# Mutational analysis of a nanobody designed against the ferric uptake regulation protein

The target was the ferric uptake regulation protein from Pseudomonadota.

Target sequence: MNTLNIAFPLERSEVVSLLQHFKISPTRQRVEIAEFLFQRPQHLSAEKILDGVTRDGNRVSRATVYNTMGLFSNKGVVREVLIDRERVFYDSNPEVHQHLYNVDTGELTDVYDAEVEMIAEPELPEGLKIIDTDIVYKVTSK

Starting nanobody, numbered sequentially along the chain: DVQLVESGGGLVQPGGSLRLSCAASESISKYYFMAWYRQGPGEQRELVAVIFVVGKANYADSVKGRFTISRDNAKNMVYLLMSNLRPEDTAVYYCNRLNRRPWGQGTQVTVSS

Here is the predicted structure of the unmutated complex.
């Protein structure tokens, strides 16, 4: 059961509140990027974000999108999902830590039923602790 | 893992009110969603209400207008105010982060004449 659509889309005022909650100054361009991002639960590359924001009639540079997504990721507004050096996705729901990456389609999707199976955490050297875990299942059509 | 402890349940007559509380072992301000679920006798656990980190809430149709979810990020608390209770609201109520382990022990609400 996926209930995340209950909260989305976020209206502009809700986007501003969200950014302020995460200690991000809601500049016009940041709000425009966030409005596009929080239309629905989604996993987008910075290039797809740039395309979508531009299609909505907003003028933002590539550099602004990349810097903004880095800021949103650092502050926890989005989750950065790394497939490889050239493939970075930004998840508008940062609480999802498991994803399926379809190597045939290039699409990233959420795994919500993680309660069924837990990944065993490794025993750590002294002085280390785990601060985050991301799991990406790479899949193909059969 | 965050520990969630539910309280405030009890026996109440139809039409009555209860306020459920959920205490979290760590800050909930980083969690986008907090939710209340319930499980009636012989039933599967169902979502009752969900609240977004900055206050937007939504409800199952069966409780809309009667239940109010709220969260106090500063106190690490989530609440469910239940009014005009009906016998079909009888269930164990659970606080959670959108169907994520671990689940708390829940708090029993019984609505009976």
């Amino acid at each position: 059961m996926n209930t995340l659509n209950i909260a989305f889309p976020l209206e502009r005022s809700e986007v501003v509140s969200l950014l302020q909650h995460f200690k991000i100054s809601p500049t016009r361009q940041r709000v425009e990027i966030a409005e596009f991002l929080f239309q629905r639960p989604q996993h987008l590359s910075a290039e797809k974000i740039l395309d979508g924001v531009t299609r909505d009639g907003n003028r933002v540079s590539r550099a602004t999108v990349y810097n903004t997504m880095g800021l949103f990721s650092n502050k926890g507004v989005v989750r950065e999902v790394l497939i490889d050096r050239e493939r970075v996705f930004y998840d508008s729901n940062p609480e999802v830590h498991q994803h399926l990456y379809n190597v045939d389609t290039g699409e990233l999707t959420d795994v919500y039923d993680a309660e069924v199976e837990m990944i065993a955490e490794p025993e750590l050297p002294e002085g280390l602790k785990i601060i985050d875990t991301d799991i990406v299942y790479k899949v193909t059509s059969k | 893992d965050v520990q969630l402890v539910e309280s405030g349940g009890g026996l109440v007559q139809p039409g009555g009110s209860l306020r459920l509380s959920c205490a979290a072992s760590e800050s909930i301000s980083k969690y986008y969603f907090m939710a209340w679920y319930r499980q009636g006798p012989g039933e599967q656990r169902e979502l009752v209400a969900v609240i977004f980190v900055v206050g937007k809430a939504n409800y199952a149709d069966s409780v809309k207008g009667r239940f109010t979810i709220s969260r106090d990020n500063a106190k690490n608390m989530v609440y469910l105010l239940m009014s005009n209770l009906r016998p079909e609201d009888t269930a164990v109520y659970y606080c959670n982060r959108l169907n994520r382990r671990p689940w708390g022990q829940g708090t029993q609400v019984t609505v009976s004449s």

All structures and effects on binding were computed from predictions of the interface, and none was measured.

## 1. F33Y/R100H

Modifying the binder with F33Y/R100H raised its predicted affinity. In CDR1, Tyr33 kept the contact with target Ala7 and the backbone hydrogen bond to Glu95, but lost Leu4. In CDR3, Arg100 had engaged target Glu95, whereas His100 lay against Asp113. Binder Asn99 also gained contact with target Tyr112, and Asn99 and Arg101 formed hydrogen bonds to the backbone of target Ala114 and Val116, respectively. This wider CDR3 footprint may explain the gain, although the mutations were not separated. The mutant became the baseline.

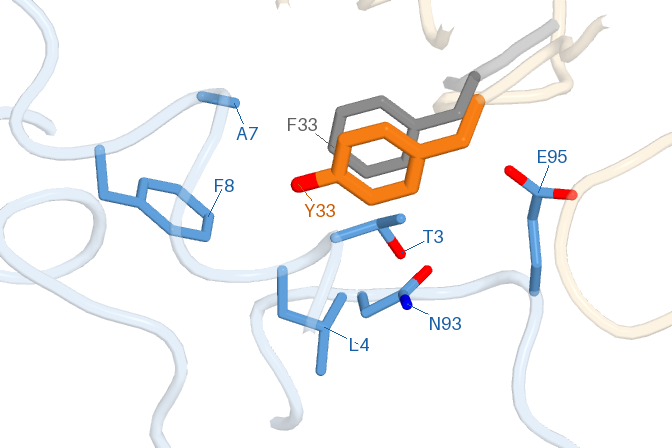
F33Y is shown near target Leu4, Ala7 and Glu95, with the old side chain in gray, the new one in orange and target residues in blue. In every panel, a dashed line is a polar contact in that particular model; some don't hold up in repeat predictions, and the text doesn't count them.

## 2. S29T/Y32R

With S29T/Y32R included, the binder was predicted to underperform the baseline. Both positions lie in CDR1, and Thr29 preserved the backbone hydrogen bond to target His21. Tyr32 had occupied a hydrophobic patch including target Leu18, Phe22, Phe38 and Val77. Arg32 formed hydrogen bonds to the backbone of target Gly76 and Val77 but lost Leu18 and both phenylalanines. A charged side chain probably suited this patch poorly, and the pair was discarded.

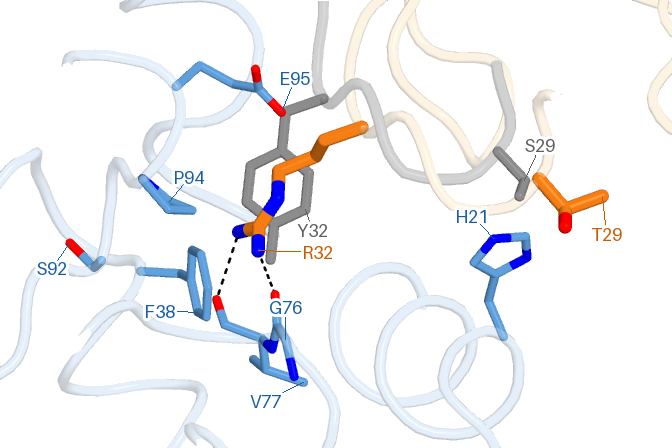
S29T/Y32R is shown with target His21, Phe38, Gly76 and Val77.

## 3. F52G

In the computational screen, F52G was predicted to weaken binding sharply. Phe52 in CDR2 had rested against target Ala7, Leu10 and Leu18, bridging the N-terminal loop and the following helix. With glycine, the binder could not be placed reliably. Removing the side chain presumably left this nonpolar surface unfilled and may have loosened CDR2. Phe52 was retained.

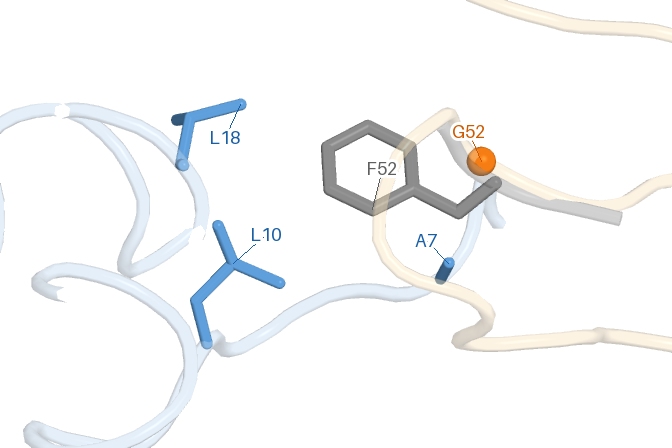
F52G is shown with target Ala7, Leu10 and Leu18.

## 4. V53T

The V53T mutant was predicted to bind far more weakly than the baseline. Val53 in CDR2 had leaned against target His21, which Thr53 only grazed. The binder changed position, and its Tyr32 lost target Leu18 while Tyr33 lost its backbone hydrogen bond to Glu95. Threonine resembles valine in shape but replaces a methyl with a hydroxyl, suggesting that this site needed a nonpolar surface. The mutation was dropped.

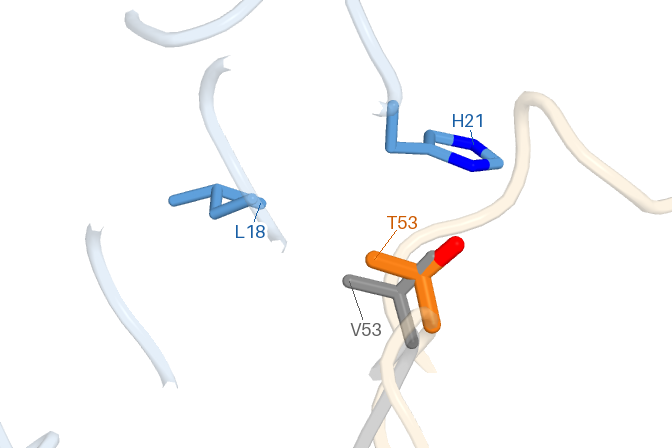
V53T is shown beside target Leu18 and His21.

## 5. S29N/Y33R

Given S29N/Y33R, the binder was expected to bind less well. Asn29 kept the backbone hydrogen bond to target His21 and added contact with that residue. Arg33 exchanged target Ala7 for Phe8 and a hydrogen bond to Asn93. Elsewhere, binder Tyr32 lost its backbone hydrogen bond to target Glu95, and His100 left Asp113. These losses may have outweighed the new contacts, but neither mutation could be singled out. The baseline was unchanged.

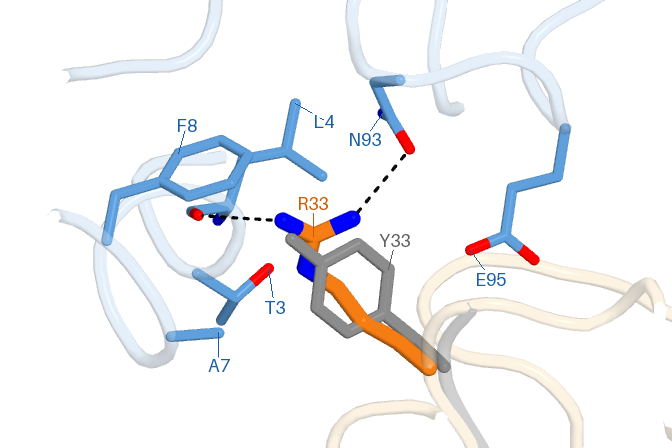
Y33R is shown with target Ala7, Phe8, Asn93 and Glu95.

## 6. V54I/K56R

Introducing V54I/K56R into CDR2 increased the computed affinity. Ile54 stayed against target Ser17 and Leu18 while trading His21 for Glu14 on the same helix. Like the lysine before it, Arg56 formed a salt bridge with target Glu14 and a hydrogen bond to the backbone of Pro9, but it now lay against Ile6. Binder Phe52 also gained Ile6. The larger side chains plausibly improved the fit while preserving hydrophobicity and charge. Both were carried into the new baseline.

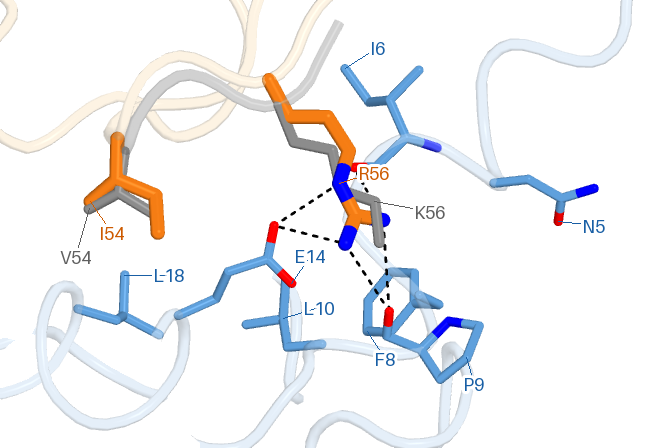
V54I/K56R is shown with target Ile6, Pro9, Glu14 and Leu18.

## 7. Y32W/H100Y

The binder carrying Y32W/H100Y fell short of the baseline in predicted binding. Trp32 kept most of the tyrosine's contacts and reached target Ala7, but lost Leu18 and the hydrogen bond to the Val77 backbone. Tyr100 made no persistent contact, whereas His100 had met target Asp113, and binder Arg101 lost target Ala114. Either larger ring could have disturbed the fit, and neither was kept.

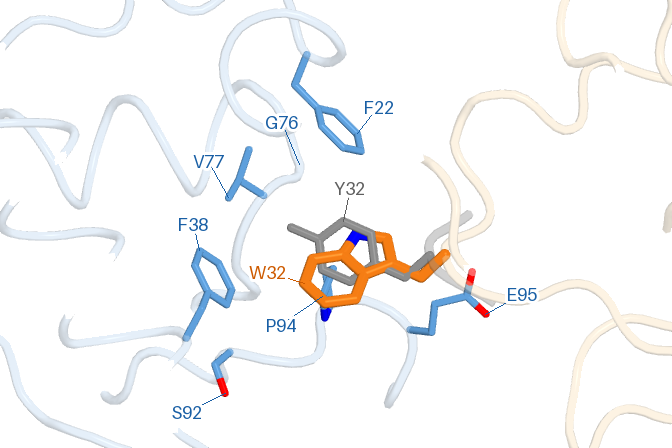
Y32W is shown among target Phe22, Phe38, Val77 and Pro94.

## 8. V50I/F52N

The calculations indicated that V50I/F52N greatly weakened binding. In CDR2, Val50 had contacted target Thr3 and Ile6, and Phe52 had covered Ile6, Ala7, Leu10 and Leu18. The mutant yielded no dependable model of the complex. As with F52G, removing a hydrophobic side chain from position 52 was a likely cause, although a contribution from Ile50 could not be excluded. The pair was rejected.

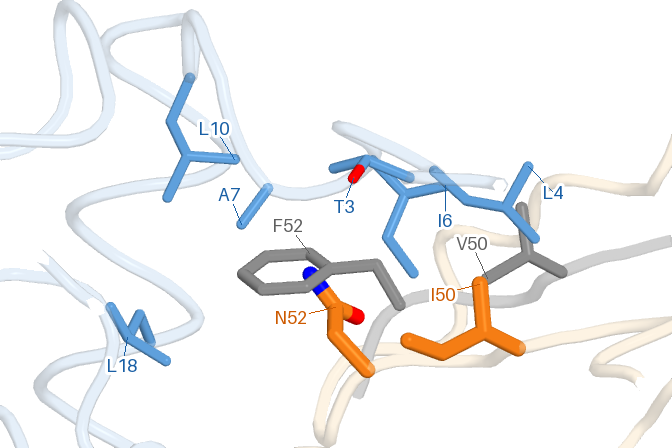
V50I/F52N is shown with target Thr3, Ile6, Leu10 and Leu18.

## 9. Y33F

The Y33F mutant, which restored the starting residue, was predicted to bind more strongly than the baseline. Phe33 kept target Ile6 and Ala7, regained Leu4, and touched Glu95 without the earlier backbone hydrogen bond. Binder Asn58 lost target Ile6, and Arg101 lost Ala114. A ring without a hydroxyl probably suited the nonpolar N-terminal loop better. The result also hinted that R100H had driven the gain in the first mutant. This design became the baseline.

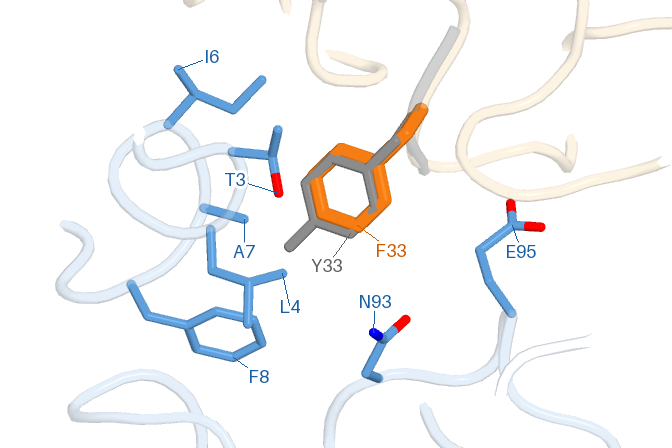
Y33F is shown with target Leu4, Ile6, Ala7 and Glu95.

## 10. Y32I/L98S

Modification with Y32I/L98S lowered the predicted affinity. Ile32 still touched target Leu18, Phe22 and Val77, but lost Phe38, Pro94, Glu95 and the tyrosine's hydrogen bonds. In CDR3, Leu98 had contacted target Thr3, whereas Ser98 lay near Leu4 and Pro94. The binder settled differently along the target's N-terminal loop, perhaps because both smaller side chains left space to fill. Neither mutation was adopted.

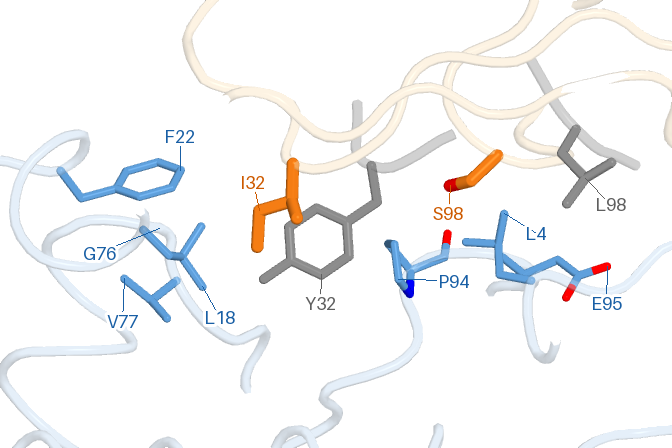
Y32I/L98S is shown with target Leu4, Leu18, Phe22, Val77 and Pro94.

## 11. L98S

With L98S alone, the binder was expected to bind less tightly than the baseline. Ser98 lost the leucine's contact with target Thr3 and found no stable replacement. Hydrogen bonds from binder Arg56 to target Asn5, and from binder Asn58 to Asn2 and Asn5, also disappeared. Leucine may therefore have helped hold the target's N-terminus against CDR2, and it was retained.

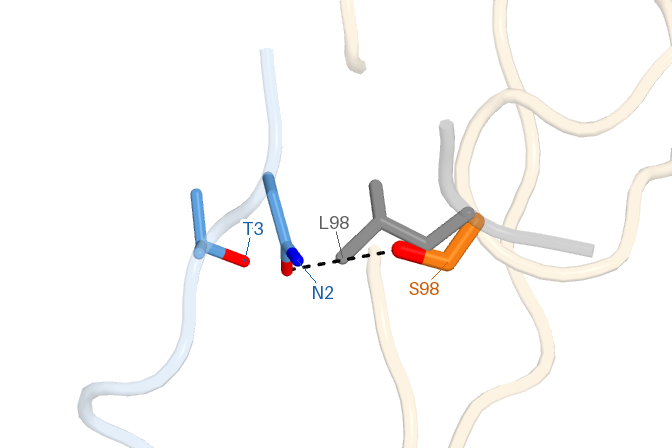
L98S is shown near target Asn2 and Thr3.

## 12. Y32I/F52L

In the screen, Y32I/F52L was predicted to leave binding essentially unchanged. Ile32 contacted target Leu18, Phe22, Phe38 and Val77 without the tyrosine's hydrogen bonds, and Leu52 kept only Leu10. Binder Phe33 exchanged target Leu4 and Ile6 for Phe8, while framework Leu47 reached Ile6 and Arg56 bonded to the Ala7 backbone. Leucine's hydrophobicity may explain why it was tolerated at position 52 where glycine and asparagine fared badly, but the contacts did not fully account for the neutral result. The baseline stood.

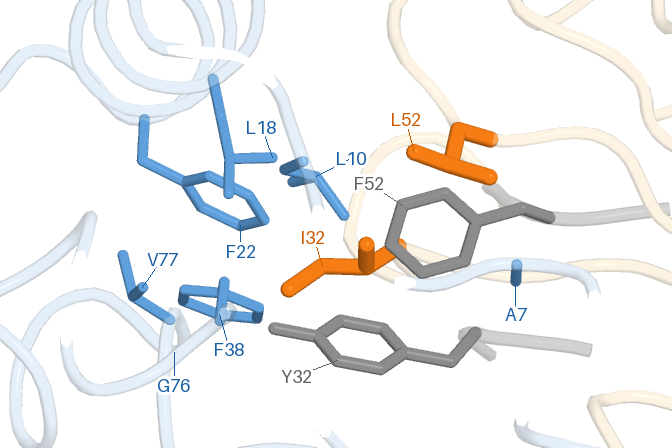
Y32I/F52L is shown with target Leu10, Leu18, Phe22, Phe38 and Val77.

## 13. Y32I/R97K

The Y32I/R97K mutant bound far more weakly than the baseline, according to the prediction. Lys97 in CDR3 preserved the arginine's salt bridge with target Glu95. Ile32, however, lost target Phe38, Glu95 and the tyrosine's hydrogen bonds, and binder Phe33 again moved from target Leu4 and Ile6 to Phe8. The visible losses lay mainly around CDR1, although this pair could not establish whether lysine was harmless. Both mutations were discarded.

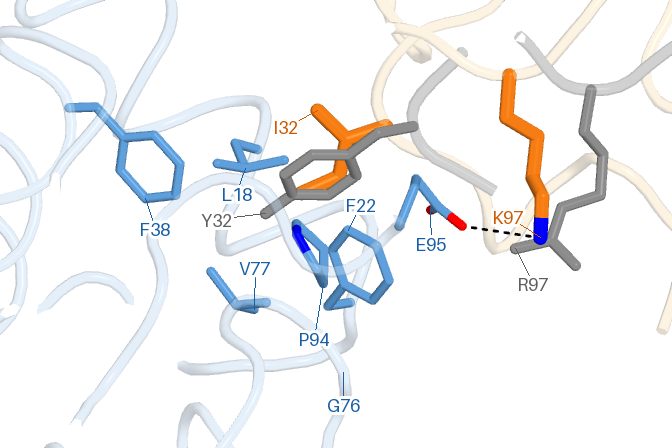
Y32I/R97K is shown with target Leu18, Phe22, Val77 and Glu95.

## 14. H100E/R101E

When given H100E/R101E, the binder was expected to bind much less well. His100 had been in only marginal contact with target Glu95 and Asp113, while Arg101 had bonded to the Val116 backbone and lain against Met118. No reliable binding orientation emerged for the mutant. Placing glutamates in CDR3 beside this acidic surface probably caused repulsion, besides removing arginine's hydrogen-bond donors. The baseline was kept.

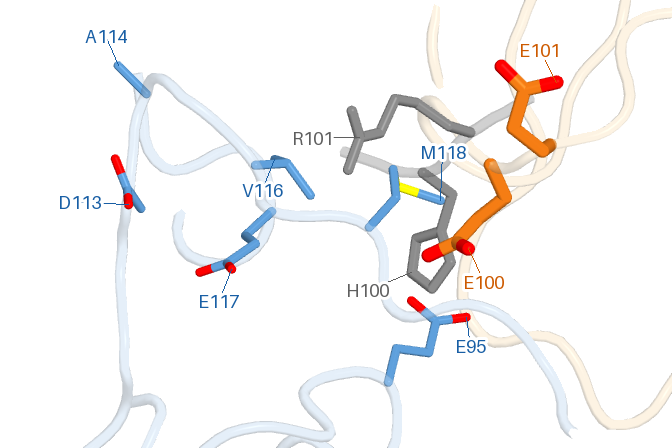
H100E/R101E is shown with target Glu95, Asp113, Val116 and Met118.

## 15. Y31W/I51T

After modification with Y31W/I51T, the computed affinity held steady. Position 31 in CDR1 only brushed target Glu95, and position 51 in CDR2 only brushed Ile6, both before and after mutation. Binder Lys30 gained target Phe22 and Ile54 gained His21, without evident benefit. The peripheral location of the mutated residues may explain the tolerance. The pair was not carried forward.

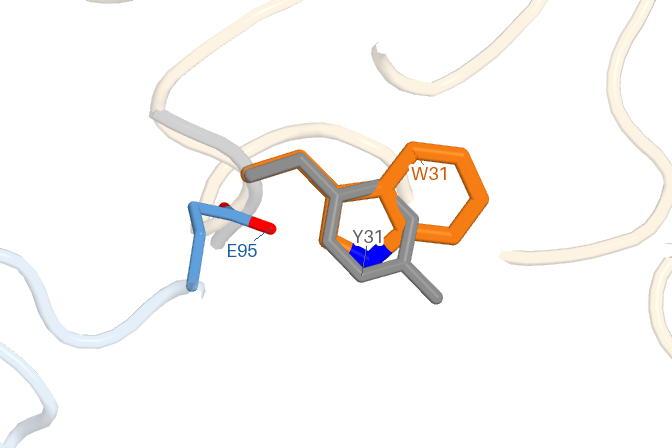
Y31W is shown beside target Glu95.

## 16. Y32I

With Y32I as its only mutation, the binder was predicted to fall far below the baseline. Ile32 retained target Leu18, Phe22 and Val77 but lost Phe38, Pro94, Glu95 and the hydrogen bonds, and the binder was displaced. Tyrosine's long ring and hydroxyl apparently helped anchor it here. The milder results for Y32I/L98S and especially Y32I/F52L suggested that the penalty depended on other residues, in ways the contacts did not resolve. Tyr32 was retained.

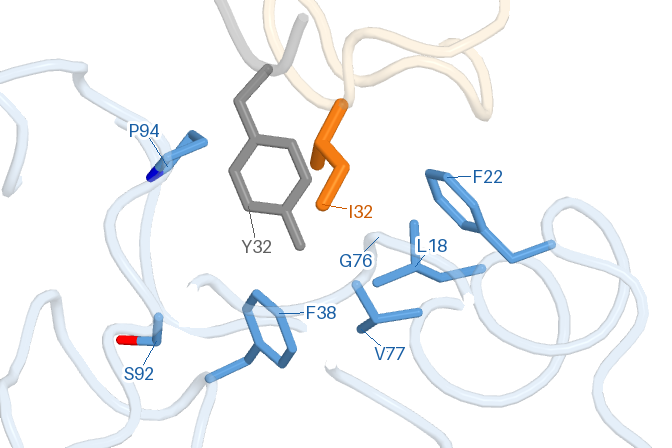
Y32I is shown among target Leu18, Phe22, Phe38, Val77 and Pro94.

## 17. Y31R

Computationally, Y31R caused a large loss of binding, and the mutant could not be positioned with confidence. Tyr31 had made only slight contact with target Glu95, an acidic residue that might have welcomed arginine, so the contacts did not explain the result. Since tryptophan was tolerated alongside I51T, an aromatic residue here may support the shape of CDR1. The mutation was rejected.

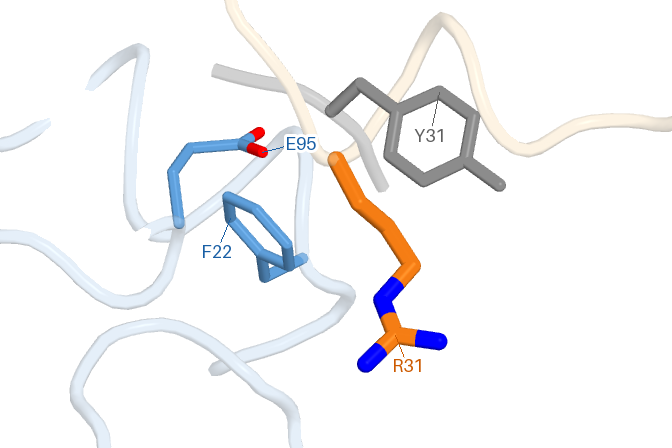
Y31R, laid onto the earlier design's pose, is shown near target Phe22 and Glu95.

## Final design and target preferences

The best design was mutant 9, which differed from the start by V54I/K56R/R100H. It was predicted to bind far better than the starting nanobody, with moderate confidence in the modelled interface.

Final sequence: DVQLVESGGGLVQPGGSLRLSCAASESISKYYFMAWYRQGPGEQRELVAVIFVIGRANYADSVKGRFTISRDNAKNMVYLLMSNLRPEDTAVYYCNRLNHRPWGQGTQVTVSS

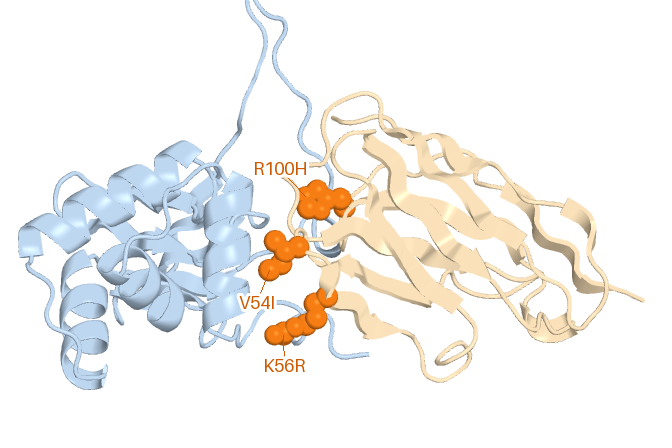
The final complex is shown with the target in pale blue, the binder in pale orange and the side chains that differ from the start as orange spheres.

The predictions favored a hydrophobic center built on binder Tyr32, Phe33 and Phe52. Tyrosine suited position 32, covering target Leu18, Phe22, Phe38 and Val77 while bonding to the backbone. Position 33 preferred phenylalanine against the target's N-terminal loop, and position 52 needed a sizeable nonpolar side chain. Binder Val53, Ile54 and Leu98 extended this nonpolar contact.

Around that center, the favored design paired binder Arg56 with target Glu14 and Arg97 with Glu95, while His100 and Arg101 faced the target's C-terminal region. The predictions argued against acidic residues at positions 100 and 101, polar replacements at 52, 53 and 98, glycine at 52, and arginine at 31 to 33, although several of these were tested only in pairs.